# Substitutions in a minibinder against a Streptomyces DUF6907 protein

The target is a DUF6907 domain-containing protein from Streptomyces, possibly a single domain of it.

Target sequence: MTWPRSLAIDTVDHGTVVVPEPRWCTGHGWQVTPYLADVTHYSVPVKAAAMTEGHGLVEVMRARISHAPYAVKQPEPYPVVSVSADIHLDLDPAEARQVARALRVAALRLEQIAVEAARLRGGEGR

Starting binder: MRRYIKRIGNLIVYFDEDGNPVTWIERDELRRLLRRGFTAEELANYLAGAFEDIDEFRAFLARL

Predicted starting complex, target first:
């Protein structure tokens, strides 16, 4: 893959724009004709899950690097870590231990992606 | 014994050495990321962390 990459994207408010696309960005096919301020880059997500008897595969966390470089209301001068964790289940004790193991993995994955985000921000905690 | 990858329906599931799932991705999304030019190393880093044998992961991706 050749770097740097440019993104050509149609916007509601600025027509078609050509903007930088980070190497880690997974693309914008999901993002159809956004406002420029809403153009958002996402990395491949890190995820953690447990396989449970009663609920099958349970996702305990998903996190990705996220950057909306043209955001106006809440400016994002640097990439951030976007985290989603939404578990709402009744678990038997064995299932609870499986989920607990997955949460420990999730913590490690979150720390990993936080380090990567810090690297992308120049190694400073901004 | 070691981390491995298995296809279960439309999901690619990554397992740890104890047989517990660590993460997953839909098959079509993984193919899309490959077409976009992500390398096996990049995908392993985000999806599953380190594999014991990146060449095994590459072989899996080639069969995808």
């Amino acid at each position: 893959m050749t770097w740097p990459r440019s993104l050509a994207i149609d916007t509601v408010d600025h027509g078609t724009v050509v903007v930088p696309e980070p190497r880690w960005c997974t693309g914008h096919g999901w993002q159809v004709t956004p406002y420029l301020a809403d153009v958002t880059h996402y990395s491949v997500p890190v995820k953690a899950a447990a396989m449970t008897e009663g609920h099958g595969l349970v996702e305990v966390m998903r996190a990705r690097i996220s950057h909306a470089p043209y955001a106006v209301k809440q400016p994002e001068p640097y990439p951030v870590v976007s985290v989603s964790a939404d578990i709402h289940l009744d678990l038997d004790p064995a299932e609870a231990r499986q989920v607990a193991r997955a949460l420990r993995v999730a913590a490690l994955r979150l720390e990993q992606i936080a380090v990567e985000a810090a690297r992308l921000r120049g190694g400073e905690g901004r | 014994m070691r981390r491995y990858i298995k296809r279960i329906g439309n999901l690619i599931v990554y397992f740890d050495e104890d047989g517990n799932p660590v993460t997953w991705i839909e098959r079509d999304e993984l193919r899309r990321l490959l077409r976009r030019g992500f390398t096996a190393e990049e995908l392993a880093n985000y999806l599953a962390g380190a594999f014991e044998d990146i060449d095994e992961f590459r072989a899996f991706l080639a069969r995808l």

All structures and binding effects described here are computed, not measured.

Step 1. P21A changes a binder loop proline lying against target A50, M51 and L57, and W24F changes a strand tryptophan covering target K47, A49, L57 and E59. The pair is predicted to be helpful and enters the running best. F24 keeps the tryptophan's contacts, A21 only grazes the target, and binder F15 now reaches target M51. The smaller side chains may let the strand settle more closely.

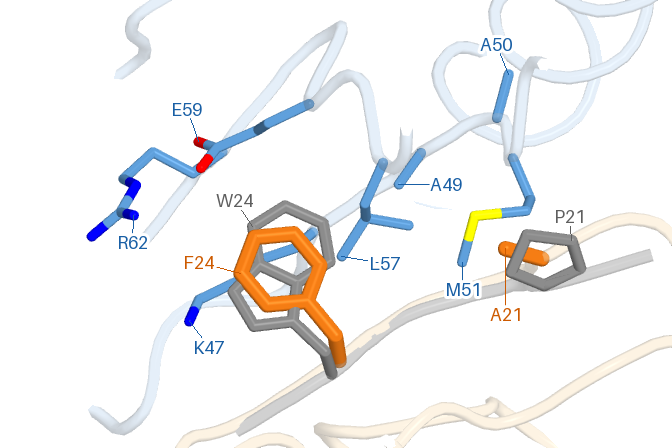
W24F and P21A near target K47, A49, M51 and L57, with old side chains gray, new ones orange and target residues blue. The close-ups each come from a single predicted structure, whose polar contacts are dashed; only those that persist from model to model count as bonds in the text.

Step 2. L11N, V22E and T23S alter the binder's strands, where L11 brushes target L57, V22 pairs its backbone with target A49, and T23 rests against target K47. The variant is predicted to bind better and is carried forward. Binder N11 and V13 now meet target L57, and E22 adds target V105. Binder S23 makes only light contact, but F24 pairs backbones with target K47 and E26 forms a salt bridge to it. Improved strand pairing and charge matching are plausible causes.

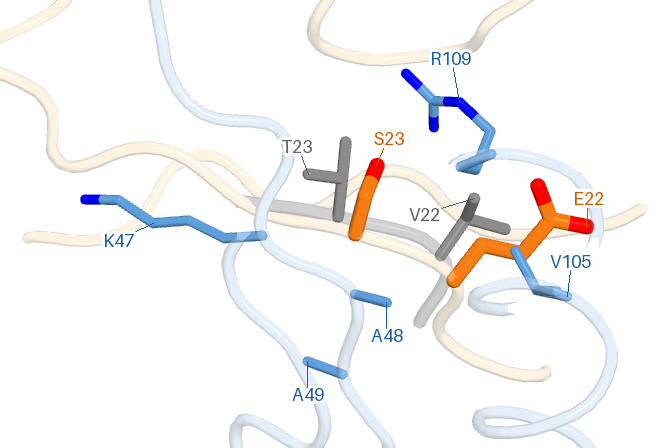
V22E and T23S near target K47, A49, V105 and R109.

Step 3. I12V and Y14F change strand residues with no lasting target contact, while Y46K replaces a second-helix tyrosine that touches target V44 and hydrogen-bonds through its backbone to target R109. The set is predicted to be harmless, without gain, and is not kept. Binder K46 contacts target V44 and V46 and forms a salt bridge with target E116. Losing the binder E26 salt bridge and F24 backbone pairing may offset this.

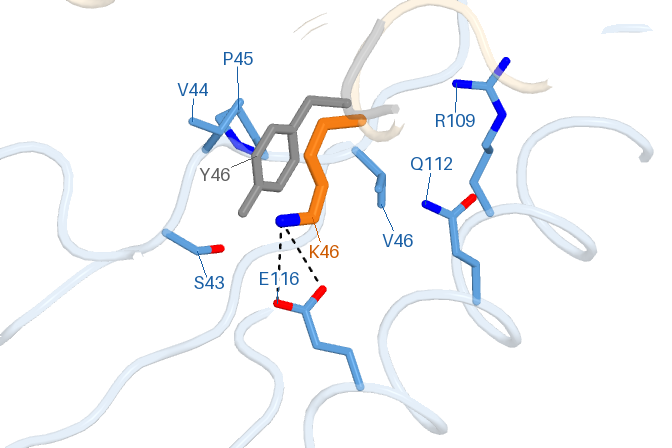
Y46K near target V44, V46, R109 and E116.

Step 4. E22M, R32T and Y46E replace the binder's glutamate against target V105, a first-helix arginine bonded to the target T26 backbone, and the tyrosine on target V44. This variant underperforms in silico and is dropped. Binder M22 and E46 keep their predecessors' contacts, but T32 no longer engages the target and the E26 salt bridge disappears. These polar losses may contribute.

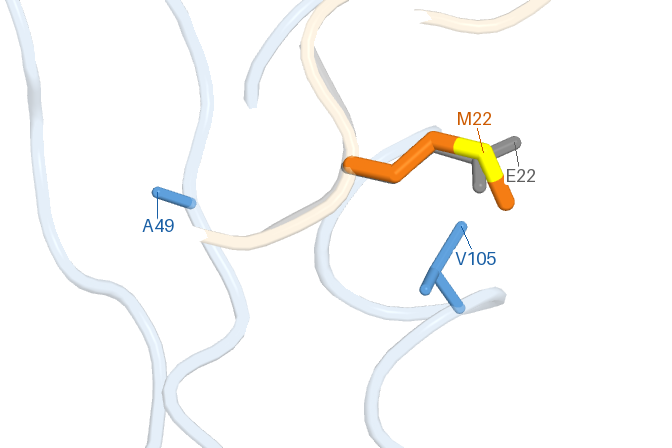
E22M beside target A49 and V105.

Step 5. F38K replaces a binder loop phenylalanine nestled against target W24, T26 and V44, and Y46M replaces the tyrosine that also touches V44. The design is far less likely to bind, by the model, and is discarded. Binder M46 preserves its position's contacts, whereas K38 only hydrogen-bonds to the target R23 backbone. The likely cost is exchanging a ring that covers a largely nonpolar patch for a flexible, charged chain.

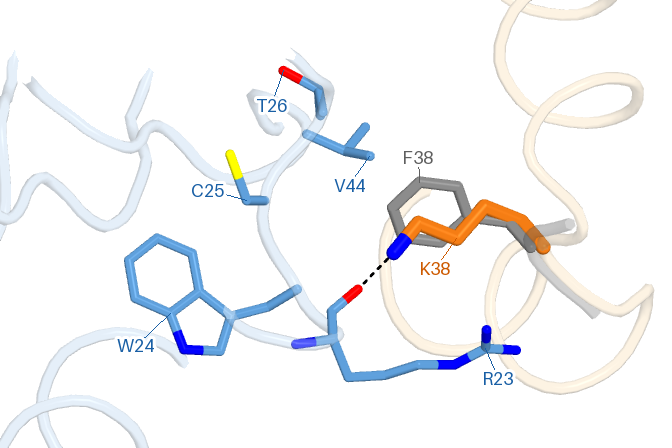
F38K near target R23, W24, T26 and V44.

Step 6. E29G changes a first-helix glutamate without steady target contact, and L47M changes a second-helix leucine whose backbone bonds to target R109. The pair is predicted to be very harmful and is rejected. The model finds no reliable placement for the binder, so contacts cannot explain the result. Glycine may weaken the helix, or methionine may fit poorly in the leucine's place.

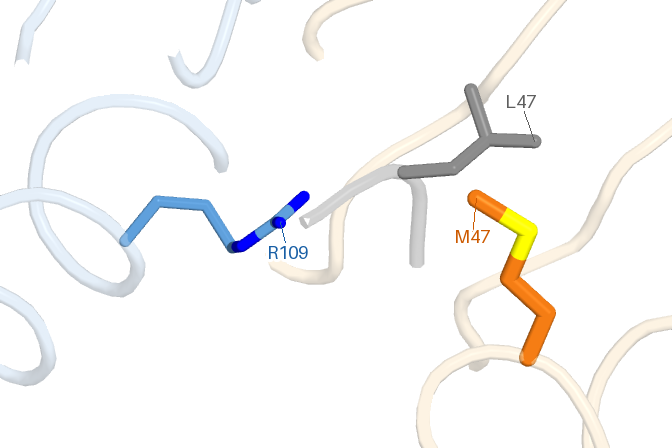
L47M near target R109, with the variant laid onto the earlier design's pose.

Step 7. I5V and Y14F change strand residues that have no persistent target contact, and Y46K again replaces the tyrosine on target V44. The variant outperforms in silico and becomes the running best. Binder K46 stays against V44, while V5 and F14 remain off the interface, so their contacts do not explain the gain. Having I5V in place of I12V is the only difference from step 3, which hints at an effect within the binder's fold.

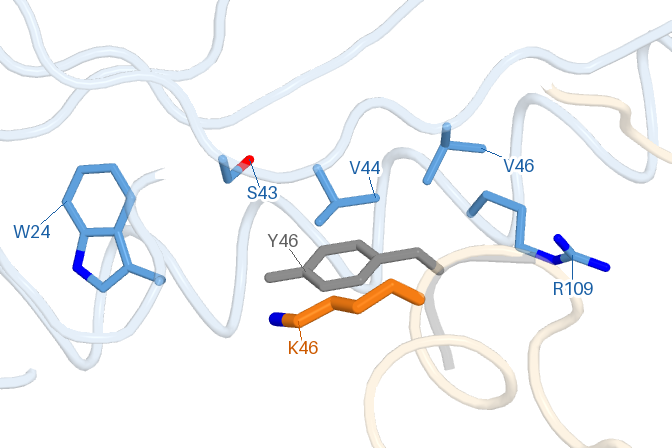
Y46K near target S43, V44, V46 and R109.

Step 8. F24W, E26S and K46S replace the binder's ring over target K47, A49, L57 and E59, its strand glutamate paired with K47, and its lysine on target V44. The result is predicted to bind much worse and is set aside. The pose changes: binder W24 moves to target V44 and V46, S46 moves to target A48 and A49, and S26 loses contact. Tryptophan suited the original pose in the starting design, so it is unlikely to be the sole cause.

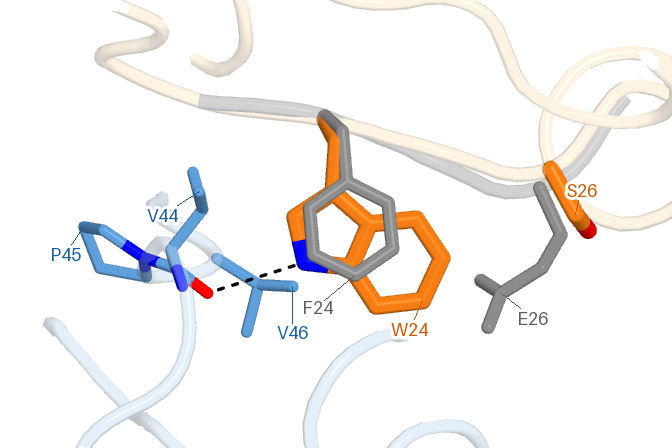
F24W and E26S near target V44, P45 and V46, with the old binder laid onto the new pose.

Step 9. V13T changes a strand valine against target L57. E22M removes a glutamate that, in the running best, touches target V105 and forms a salt bridge with target R109. The pair is predicted to be harmful and is not retained. Binder T13 only skims L57, M22 loses both V105 and R109, and F24 no longer pairs backbones with target K47. A polar hydroxyl probably suits the leucine surface poorly, and methionine cannot match arginine's charge.

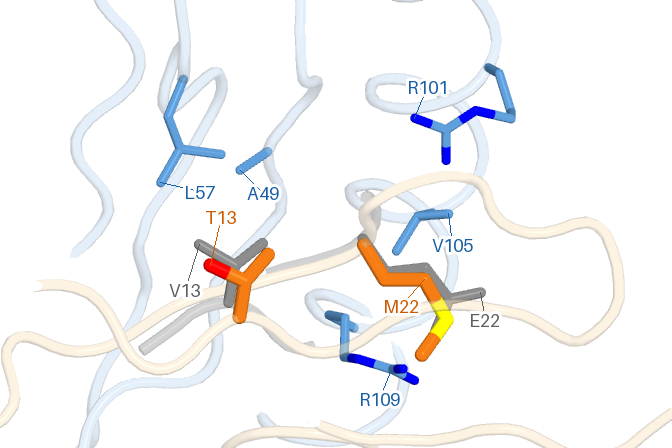
E22M and V13T near target A49, L57, V105 and R109.

Step 10. N20D, E22I and G49Q replace a binder loop asparagine hydrogen-bonded to target R101, the glutamate at target V105 and R109, and a loop glycine grazing R109. The variant underperforms badly in silico and is dropped. Binder D20 forms a salt bridge with R101 and Q49 meets target R109 and Q112. However, I22 keeps only its backbone pairing, and binder E26 and L47 lose their contacts. The bulk of glutamine may displace the neighboring helix.

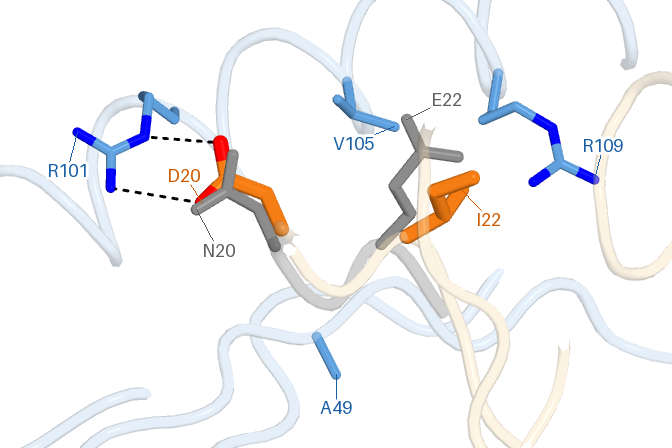
E22I and N20D near target A49, R101, V105 and R109.

Step 11. F24L, K46E and G49A change the binder's central ring, its lysine on target V44 and its glycine near target R109. This design is less likely to bind, by the model, and is not kept. Binder E46 still touches V44 and A49 makes only faint contact. Binder L24 falls short of target E59, and the E26 salt bridge is lost. Leucine may cover this strand surface less fully than a flat ring.

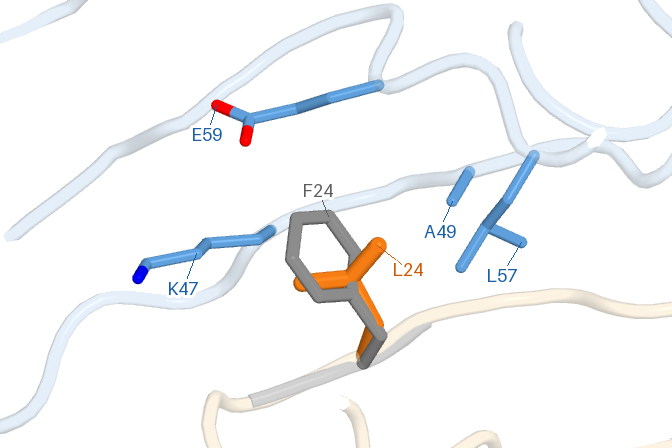
F24L over target K47, A49, L57 and E59.

Step 12. A21Q, E26Y and K46L replace the binder's alanine against target A50 and M51, its glutamate paired with target K47, and its lysine on target V44. The set is predicted to be severely harmful and is discarded. No dependable pose emerges, leaving the cause open. A longer polar chain at position 21 and lost charge pairing at 26 are both candidates.

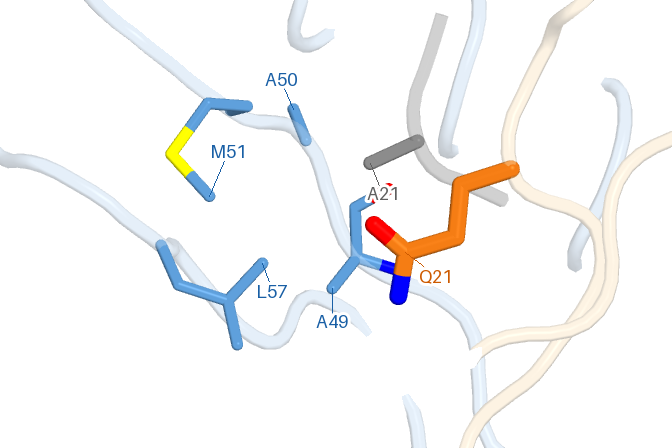
A21Q near target A49, A50, M51 and L57.

Step 13. E29D shortens a binder glutamate that now forms a salt bridge with target K47, and L47A trims a leucine that now touches target V44 besides bonding to R109. The variant is predicted to bind far worse and is rejected. Its placement is again uncertain. Aspartate favors helices less than glutamate does, and alanine may leave a cavity. The same positions change together in step 6, so their effects remain inseparable.

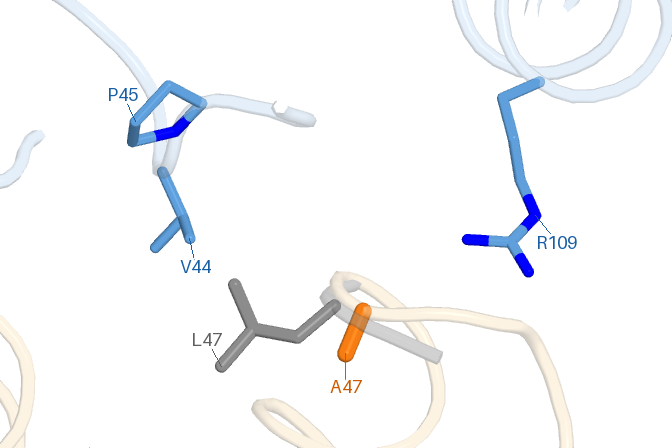
L47A near target V44, P45 and R109, with the variant laid onto the earlier design's pose.

Step 14. A21D, E22A and S23V change consecutive binder residues: the alanine at target A50 and M51, the glutamate at target V105 and R109, and a serine lightly touching the target strand. The design is much less likely to bind, by the model, and is dropped. Binder D21 shifts to V105, A22 contacts only target A49, and V23 meets target V46 and K47. A charge probably suits the nonpolar site at position 21 poorly, and alanine is too short to replace the glutamate.

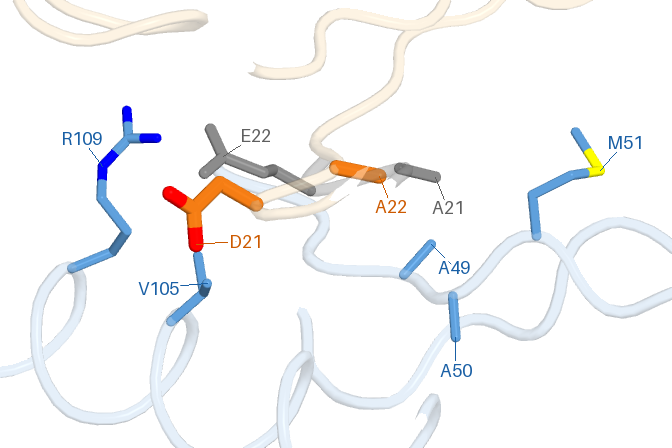
E22A and A21D near target A50, M51, V105 and R109.

Step 15. E22F replaces the binder's glutamate at target V105 and R109, and F24Y adds a hydroxyl to the ring beside target E59. The pair is predicted to be harmless but no better, so the running best stands. Binder F22 keeps V105, Y24 hydrogen-bonds to E59, and both retain their backbone pairing. The new bond may compensate for losing R109, so the salt bridge at position 22 appears dispensable in this setting.

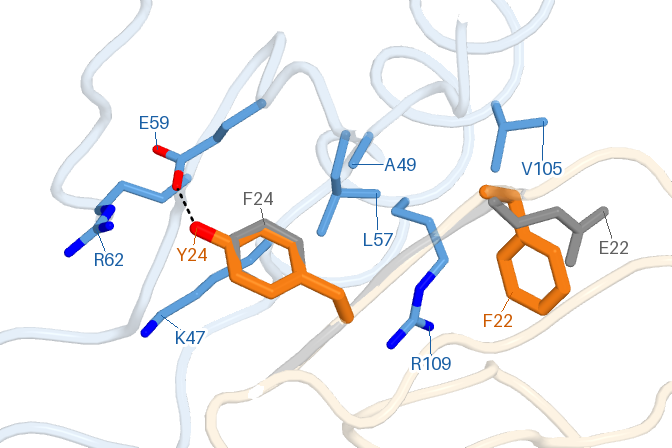
F24Y and E22F near target K47, E59, V105 and R109.

Step 16. A21P, F24L and K46Y replace the binder's alanine on target A50 and M51, its central ring, and its lysine on target V44. The variant underperforms in silico and is set aside. Binder P21 and Y46 broaden their contacts, but L24 again misses target E59, and positions 22 and 24 lose their backbone pairing. The added side-chain contact apparently does not make up for the disrupted strand.

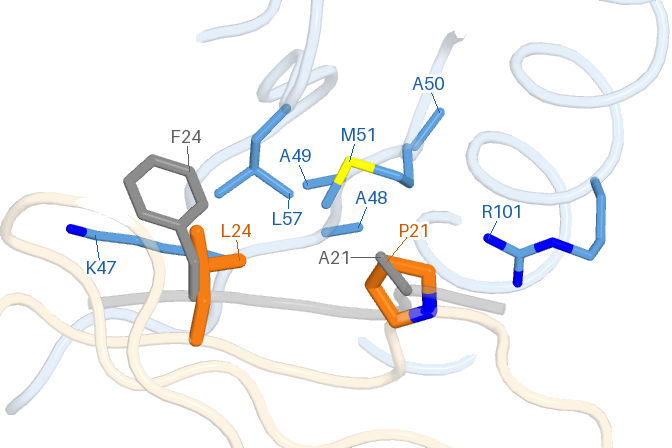
F24L and A21P near target K47, A49, A50, M51 and L57.

Step 17. A48S changes a second-helix alanine whose backbone bonds to target R109, and A59E changes a third-helix alanine with no regular target contact. Predicted binding is essentially unchanged, and neither substitution is kept. Binder S48 preserves the bond, which needs no particular side chain, and E59 stays off the interface. Binder E22 loses its salt bridge to R109, while the K46 backbone gains a bond there.

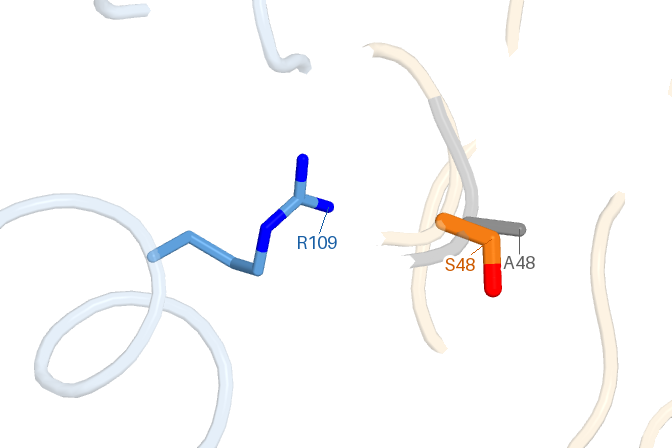
A48S beside target R109.

The best design overall comes from step 7 and carries I5V, L11N, Y14F, P21A, V22E, T23S, W24F and Y46K. It is predicted to bind far better than the starting design, with a confidently modelled interface.

Final binder: MRRYVKRIGNNIVFFDEDGNAESFIERDELRRLLRRGFTAEELANKLAGAFEDIDEFRAFLARL

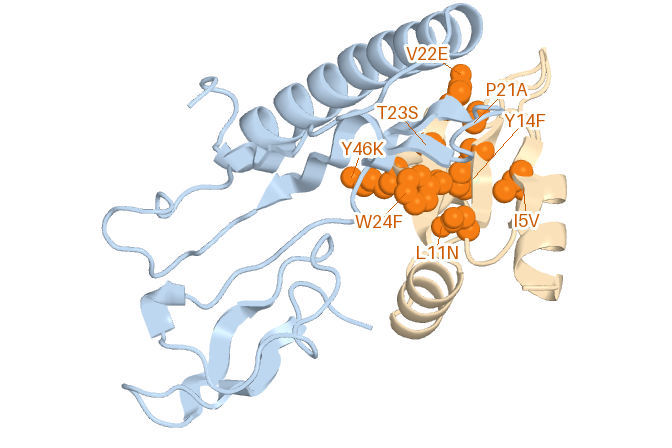
The final complex, with the target pale blue, the binder pale orange and side chains that differ from the start as orange spheres.

The predictions favor a binder strand that pairs through positions 22 and 24 with target A49 and K47. Position 24 favors phenylalanine or tyrosine, and position 22 a side chain that meets target V105, such as glutamate or phenylalanine. A small residue at 21 and valine at 13 suit the nonpolar surface of target A50, M51 and L57. A second patch, around target W24, T26 and V44, favors hydrophobic cover from binder L33, F38 and L47. Around these patches, binder E26 and E29 complement target K47, N20 meets target R101, E42 pairs with target R23, and R36 pairs with target E21.

Because substitutions always come in groups, the cautions are inferences. The predictions argue against charge at binder positions 21 and 38, leucine at 24, changing 29 and 47 together, and giving up backbone pairing for extra side-chain contact.